# Variations on a minibinder for a DUF3037 protein

Our target was a DUF3037 domain-containing protein from Bacteroidales.

Target sequence: MHDRDLYEYAVIRYVPDIEREEFVNVGLVMMCKRRRWMRVDIDVDCKRIGCISSIHSYDEIARQLSTFTSISAGEKHAGPIAVLPVEERFRWLTAVKSCCIQTSRPHPGFSDNLEHTFERLMNRLVR

Starting minibinder: SSEELMDAYRSLMFEYAGKFQEVSDDKEDLYKFNKDLFELYLEYKKEGKSAEEFRKKAEEFLEKEIEEYEKKN

All the structures and binding effects that follow were computed rather than measured, and it would take experiments to confirm them.

## Step 1: Y9R

The model suggested that Y9R left affinity far lower than before. On the binder's first helix, Tyr9 had rested against the target's Ile81 and Trp92; with arginine there, no reliable complex emerged. Presumably a charged side chain was a poor substitute for an aromatic ring on that greasy patch. The starting sequence remained the working design.

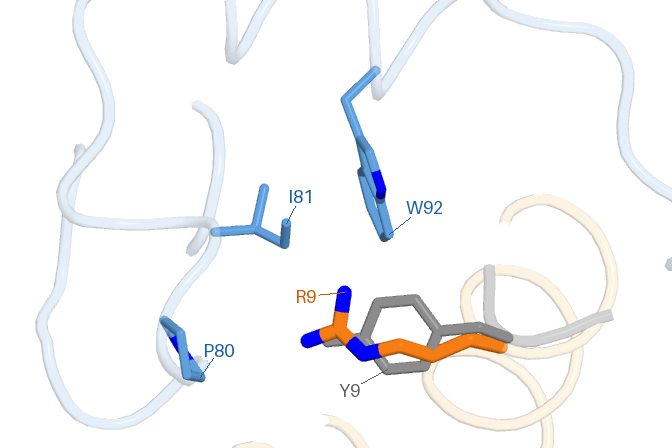
Y9R laid onto the earlier pose, with the old side chain in gray, the new one in orange, and target residues Pro80, Ile81 and Trp92 in blue. Here and below, any dashes link polar atoms that lie close in one sampled model; the description keeps to bonds found in a majority of the models.

## Step 2: D7E

Following D7E, the complex showed improved predicted binding. Asp7, also on the binder's first helix, had hydrogen-bonded to target Ser98. Glutamate lay against target Val96 instead, and binder Arg10 picked up target Ala95. The charge was the same, so the extra methylene may have supplied useful reach and packing surface. D7E entered the working design.

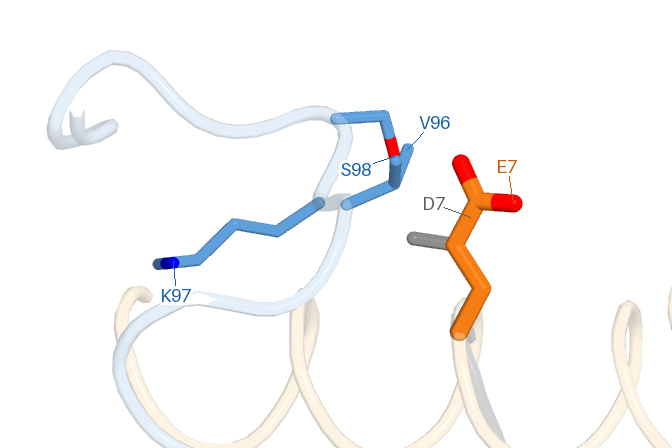
D7E beside target residues Val96, Lys97 and Ser98.

## Step 3: Y9R, M13K and G18A

The Y9R, M13K and G18A variant showed sharply reduced binding in the model. Binder Tyr9 and Met13 had together covered the target's Ile71, Ile81 and Trp92, while binder Gly18 grazed target Arg63 and Thr67. The variant could not be placed with confidence and was dropped. Y9R had already done that alone, so we learned little about its companions.

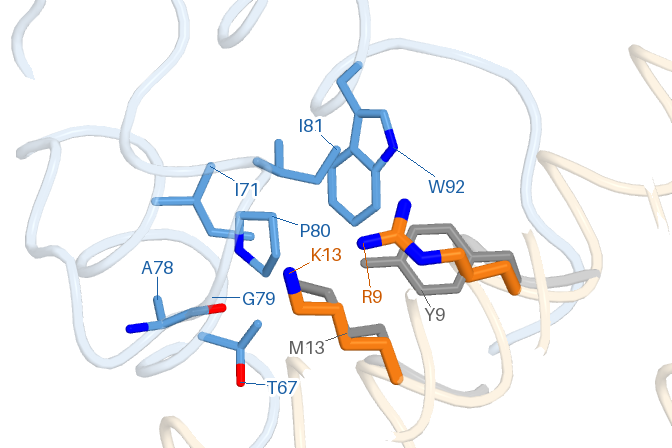
M13K and Y9R laid onto the earlier pose, near target Ile71, Ile81 and Trp92.

## Step 4: F14N and G18P

With F14N and G18P, the binder was predicted to hold on far less avidly than the working design. Its Phe14 had nestled among target Thr67, Phe68, Trp92, Lys97 and Cys99, and now no dependable pose appeared. Asparagine offers little hydrophobic surface, and proline at position 18 could have distorted the first helix. Either might explain the loss, and neither was kept.

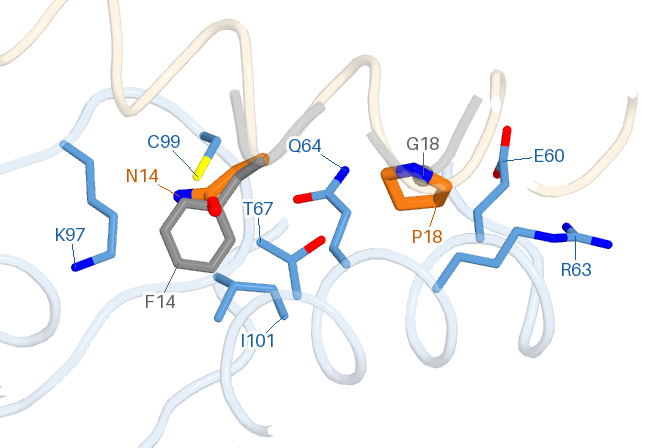
F14N and G18P laid onto the earlier pose, near target Arg63, Thr67, Lys97 and Cys99.

## Step 5: E7L, F14L and K27A

Taken together, E7L, F14L and K27A roughly matched the working design in predicted binding. The binder's Leu14 still met target Thr67 and Phe68, trading the ring's other partners for Gln64, Val96 and Ile101. Its Leu7 let go of target Val96, while Ala27, on its second helix, still touched target His77.

Binder Arg10 and Ser11 lost hydrogen bonds to the target loop at Val96 and Ser98, but new packing, including binder Met13 on target Ile81, may have compensated. Leucine seemed an acceptable hydrophobic stand-in at position 14, at least in this company. The working design stayed as it was.

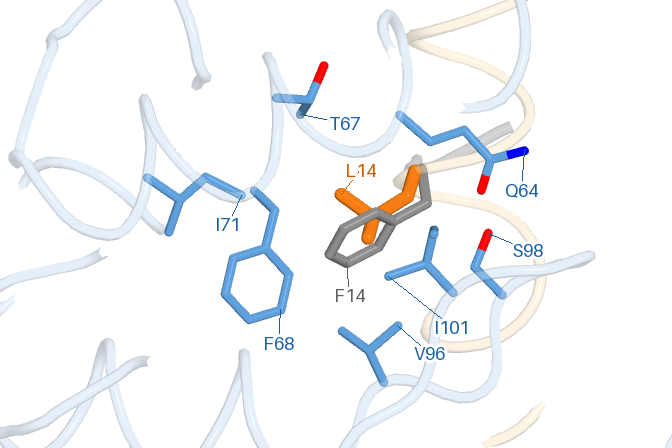
F14L among target Gln64, Thr67, Phe68, Val96 and Ile101.

## Step 6: M13A and E39D

Given M13A and E39D, the binder was expected to bind better. Its Ala13 kept target Trp92 but gave up Ile71, and position 39, on the second helix, made no lasting target contact before or after. Binder Glu22 also came close to target Glu60, a pairing that should repel. These contacts did not explain the gain, and both mutations went forward together.

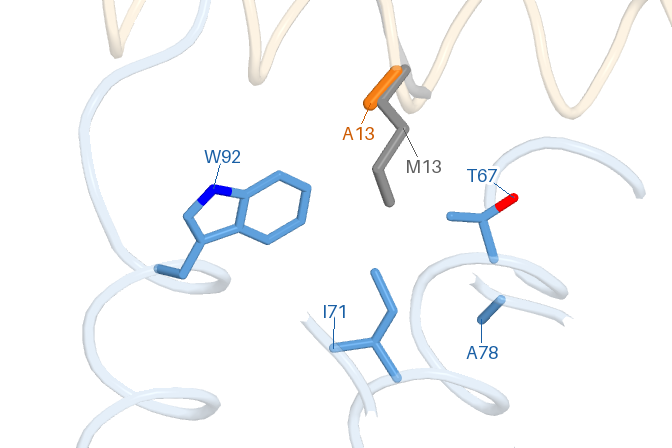
M13A with target Thr67, Ile71, Ala78 and Trp92.

## Step 7: G18Q

The model put affinity far lower after G18Q. The backbone of binder Gly18 had been hydrogen-bonded to target Arg63; glutamine instead set a side chain against Arg63 and Gln64. Further back along the helix, binder Arg10 and Ser11 lost their bonds to the target backbone, although Glu7 gained one to target Ser98. Glycine probably allowed a close approach between helices that a side chain disturbed, and it stayed in the working design.

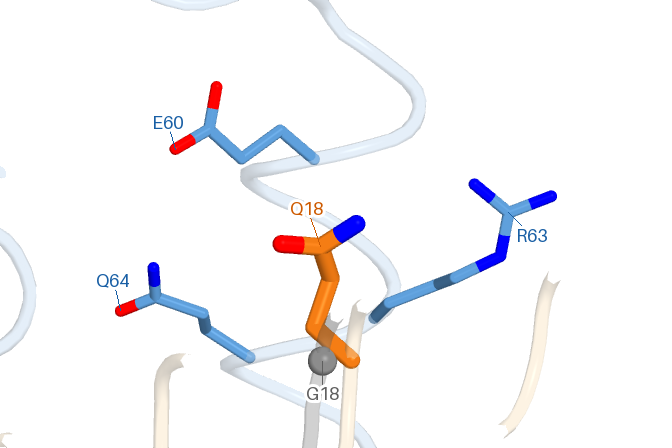
G18Q facing target Glu60, Arg63 and Gln64.

## Step 8: Y9I, L30Q and N34Y

Following Y9I, L30Q and N34Y, computed binding was severely impaired. The binder gave up its Tyr9 ring on target Ile81 and Trp92, its Leu30 on target His77, and its Asn34, which had bonded to the backbone of target His77 and Ala78. No trustworthy pose remained. Perhaps isoleucine could not cover what the flat ring had, but we could not separate the effects, and the set was discarded.

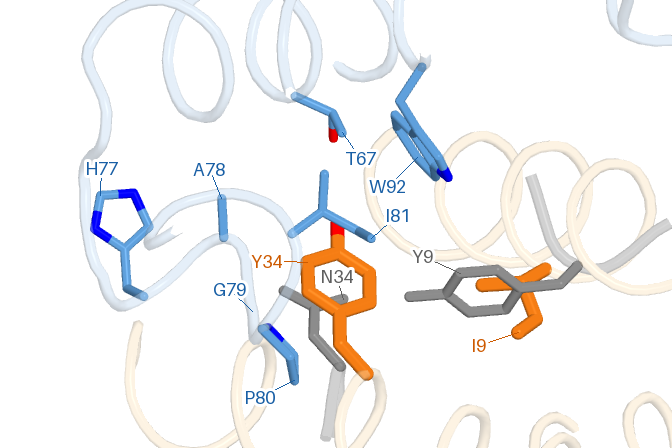
N34Y and Y9I laid onto the earlier pose, near target His77, Ala78, Ile81 and Trp92.

## Step 9: A13M, E15K and L30Q

The A13M, E15K and L30Q variant showed improved binding in the prediction. The binder's restored Met13 touched target Trp92, as alanine had, and its Gln30 took over leucine's contact with target His77. Binder Glu15 had brushed target Gln64, whereas lysine found no regular partner. Elsewhere, binder Phe14 gained Gln64, while Met6 lost its packing on target Trp92 and Ser11 lost a hydrogen bond to target Ser98.

Binder Glu22 also no longer sat close to target Glu60. Eased repulsion may have helped, though no single mutation could claim the credit. All three joined the working design, undoing M13A.

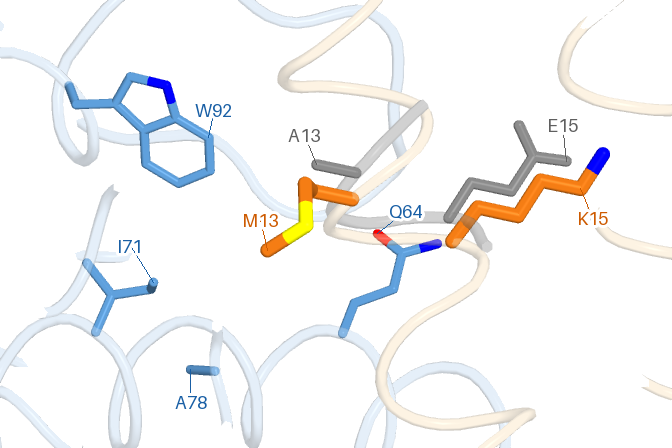
A13M and E15K with target Gln64, Ile71, Ala78 and Trp92.

## Step 10: R10E and E22K

The R10E and E22K variant was predicted to bind far less avidly than the working design. Binder Arg10 had lain along target Trp92, Ala95 and Lys97 and bonded to the Val96 backbone, while binder Glu22 formed a salt bridge with target Arg63. With both charges reversed, the binder sat differently: its Glu10 paired with target Arg120, and its Lys22 had no steady partner. The new salt bridge evidently could not replace the old arrangement, and neither mutation was kept.

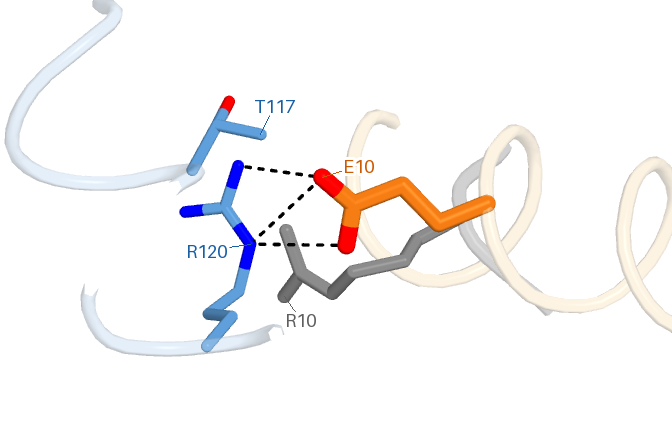
R10E near target Thr117 and Arg120, with the old binder laid onto the new pose.

## Step 11: M6I, R10I and K27A

As a set, M6I, R10I and K27A fell far short of the working design in the model. Both new isoleucines leaned on target Trp92, and binder Ile10 also met target Val96, while binder Ala27 only skimmed target His77. But isoleucine's side chain cannot make arginine's hydrogen bond, and binder Ser11 lost its bond to the target's Ser98 backbone too. Since K27A had been tolerated in step 5, suspicion fell mainly on R10I, without proof. The set was left behind.

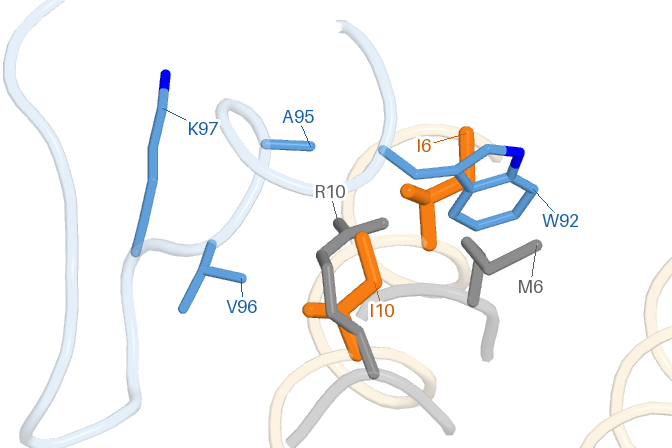
R10I and M6I beside target Trp92, Ala95, Val96 and Lys97.

## Step 12: M13R, L42K and E65K

Given M13R, L42K and E65K, the binder was expected to bind much as before. Its Arg13 stayed on target Trp92 and added hydrogen bonds to Thr67 and the Ala78 backbone. Binder positions 42 and 65, on the second and third helices, had no persistent target contact either way. The new bonds may simply have paid for bringing a charge into the interface. The working design was unchanged.

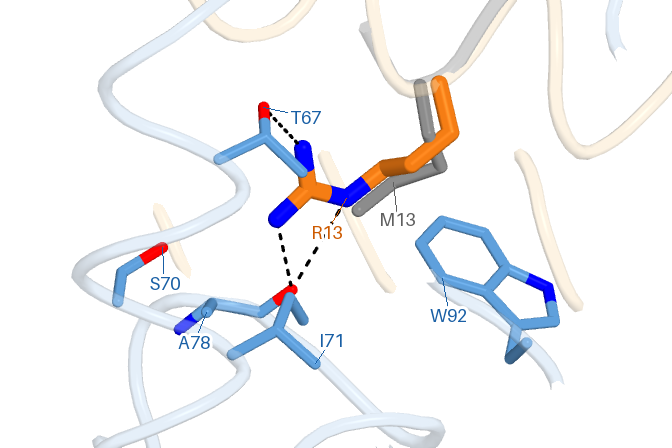
M13R among target Thr67, Ser70, Ile71, Ala78 and Trp92.

## Step 13: R10A, Q21H and F38L

The model suggested that R10A, Q21H and F38L left affinity far lower. The pose shifted, with binder Ala10 keeping target Trp92 and Ala95 but losing Lys97 and the Val96 hydrogen bond. Binder His21 lost glutamine's faint touch on target Ser66 and His77, while binder Leu38 added target Ile81 and Leu84 to the existing Pro80 contact. A looser hold on the Val96 loop again looked plausible as the cause, and none of these mutations was retained.

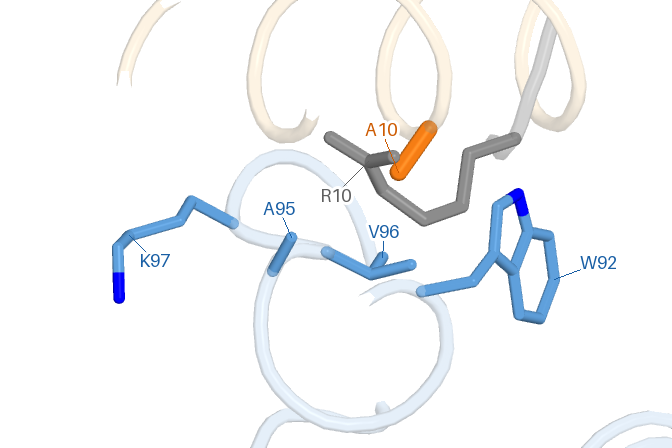
R10A beside target Trp92, Ala95, Val96 and Lys97.

## Step 14: F38I

Following F38I, the complex showed impaired predicted binding. Phe38, on the binder's second helix, had sat against target Pro80; isoleucine reached both Pro80 and Ile81. Yet binder Arg10 and Ser11 lost their hydrogen bonds to the target backbone, even as Glu7 gained bonds to that same loop. Aromatic rings stack well on proline, so a branched side chain may have seated the binder less comfortably. Phe38 stayed.

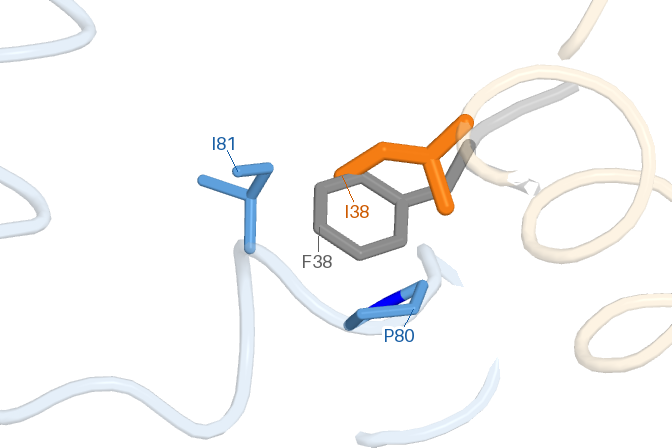
F38I against target Pro80 and Ile81.

## Step 15: F14T and G18D

The F14T and G18D variant showed greatly reduced binding in the model. Binder Phe14 had filled the site around target Phe68 and Trp92, with binder Gly18 just touching target Arg63 and Ser66. Neither replacement held a contact, the pose moved, and binder Tyr9 came off target Ile81. As in step 4, lost hydrophobic bulk and a side chain at position 18 were both possible causes. The pair was dropped.

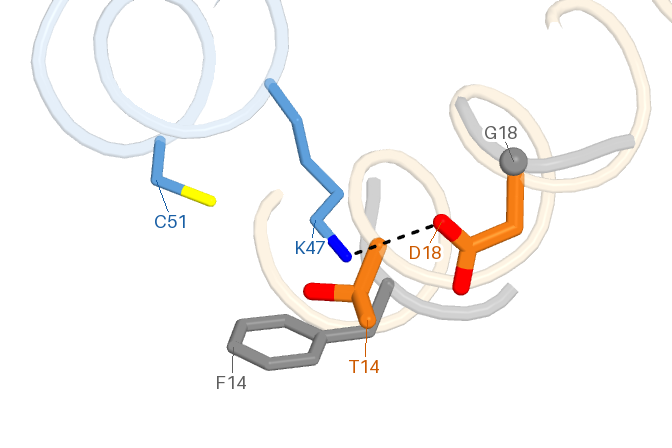
F14T and G18D with target Lys47 and Cys51, the old binder laid onto the new pose.

## Step 16: N34W

The N34W variant was predicted to bind about as well as the working design. Binder Asn34 had bonded to the backbone of target His77 and touched Ala78. Tryptophan gave up the bond and spread over Ala78 and Gly79, while some packing elsewhere lapsed, including binder Tyr31 on target His77. Added surface apparently balanced those losses, and Asn34 was retained.

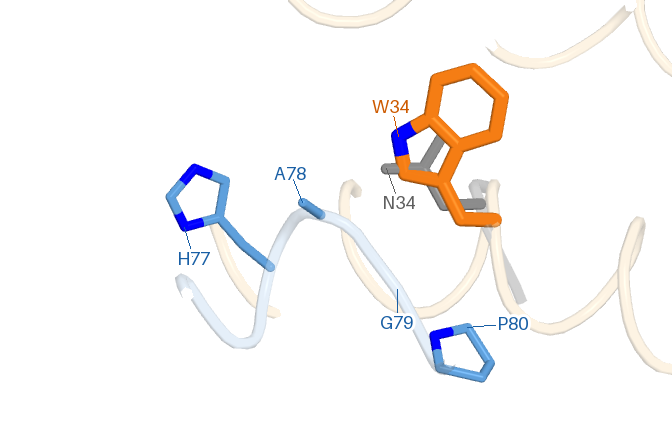
N34W along target His77, Ala78, Gly79 and Pro80.

## Step 17: R10N and M13K

Given R10N and M13K, the binder was expected to bind far worse. Its Arg10 and Met13 had both rested on target Trp92, and without them no convincing complex formed. Asparagine was probably too short to do arginine's job at the target's Val96 backbone. Lysine at position 13 was never tried alone, so its share remained uncertain. Neither mutation was adopted.

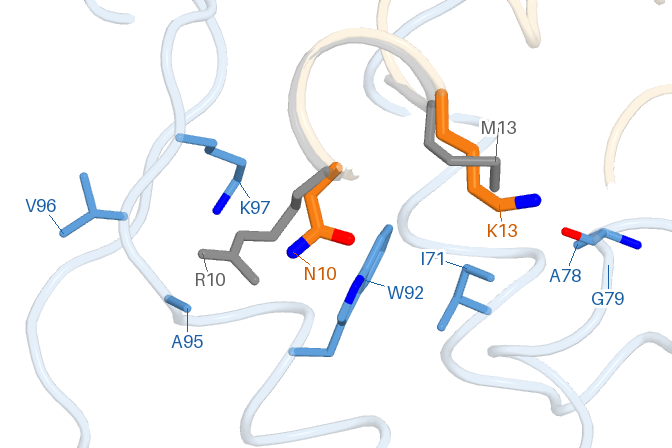
R10N and M13K laid onto the earlier pose, near target Ile71, Trp92, Val96 and Lys97.

## What the predictions favored

The best design of the series came from step 9. It carried D7E, E15K, L30Q and E39D, and its predicted binding was far better than that of the start, with a confidently modelled interface.

Final sequence: SSEELMEAYRSLMFKYAGKFQEVSDDKEDQYKFNKDLFDLYLEYKKEGKSAEEFRKKAEEFLEKEIEEYEKKN

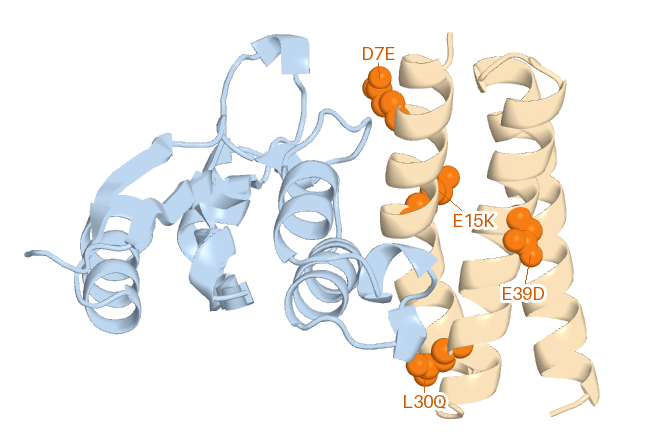
The whole final complex, with the target pale blue, the binder pale orange, and the side chains changed by D7E, E15K, L30Q and E39D as orange spheres.

So what did this target want? On the binder's first helix, the predictions favored hydrophobic cover around target Trp92: tyrosine at position 9, and phenylalanine, or perhaps leucine, at 14. They favored arginine at 10, able both to pack and to bond to the Val96 loop, although it was never mutated alone. Glutamate beat aspartate at 7, and glycine suited 18, close to the target's helix. Binder Ser11 and Glu22 supplied polar links to target Ser98 and Arg63.

On the second helix, the predictions preferred phenylalanine at 38, against target Pro80. Binder positions 27, 30 and 34, around target His77, were more forgiving, as was 13 on the first helix, where methionine, alanine and arginine all appeared in competitive designs.

The clearest things to avoid were arginine at 9, glutamine at 18 and, less severely, isoleucine at 38. Combined mutations also argued against small polar residues at 14 and against replacing binder Arg10 or Gly18. Extra contacts alone were no guarantee of better predicted binding, since several variants gained them while losing their hold elsewhere.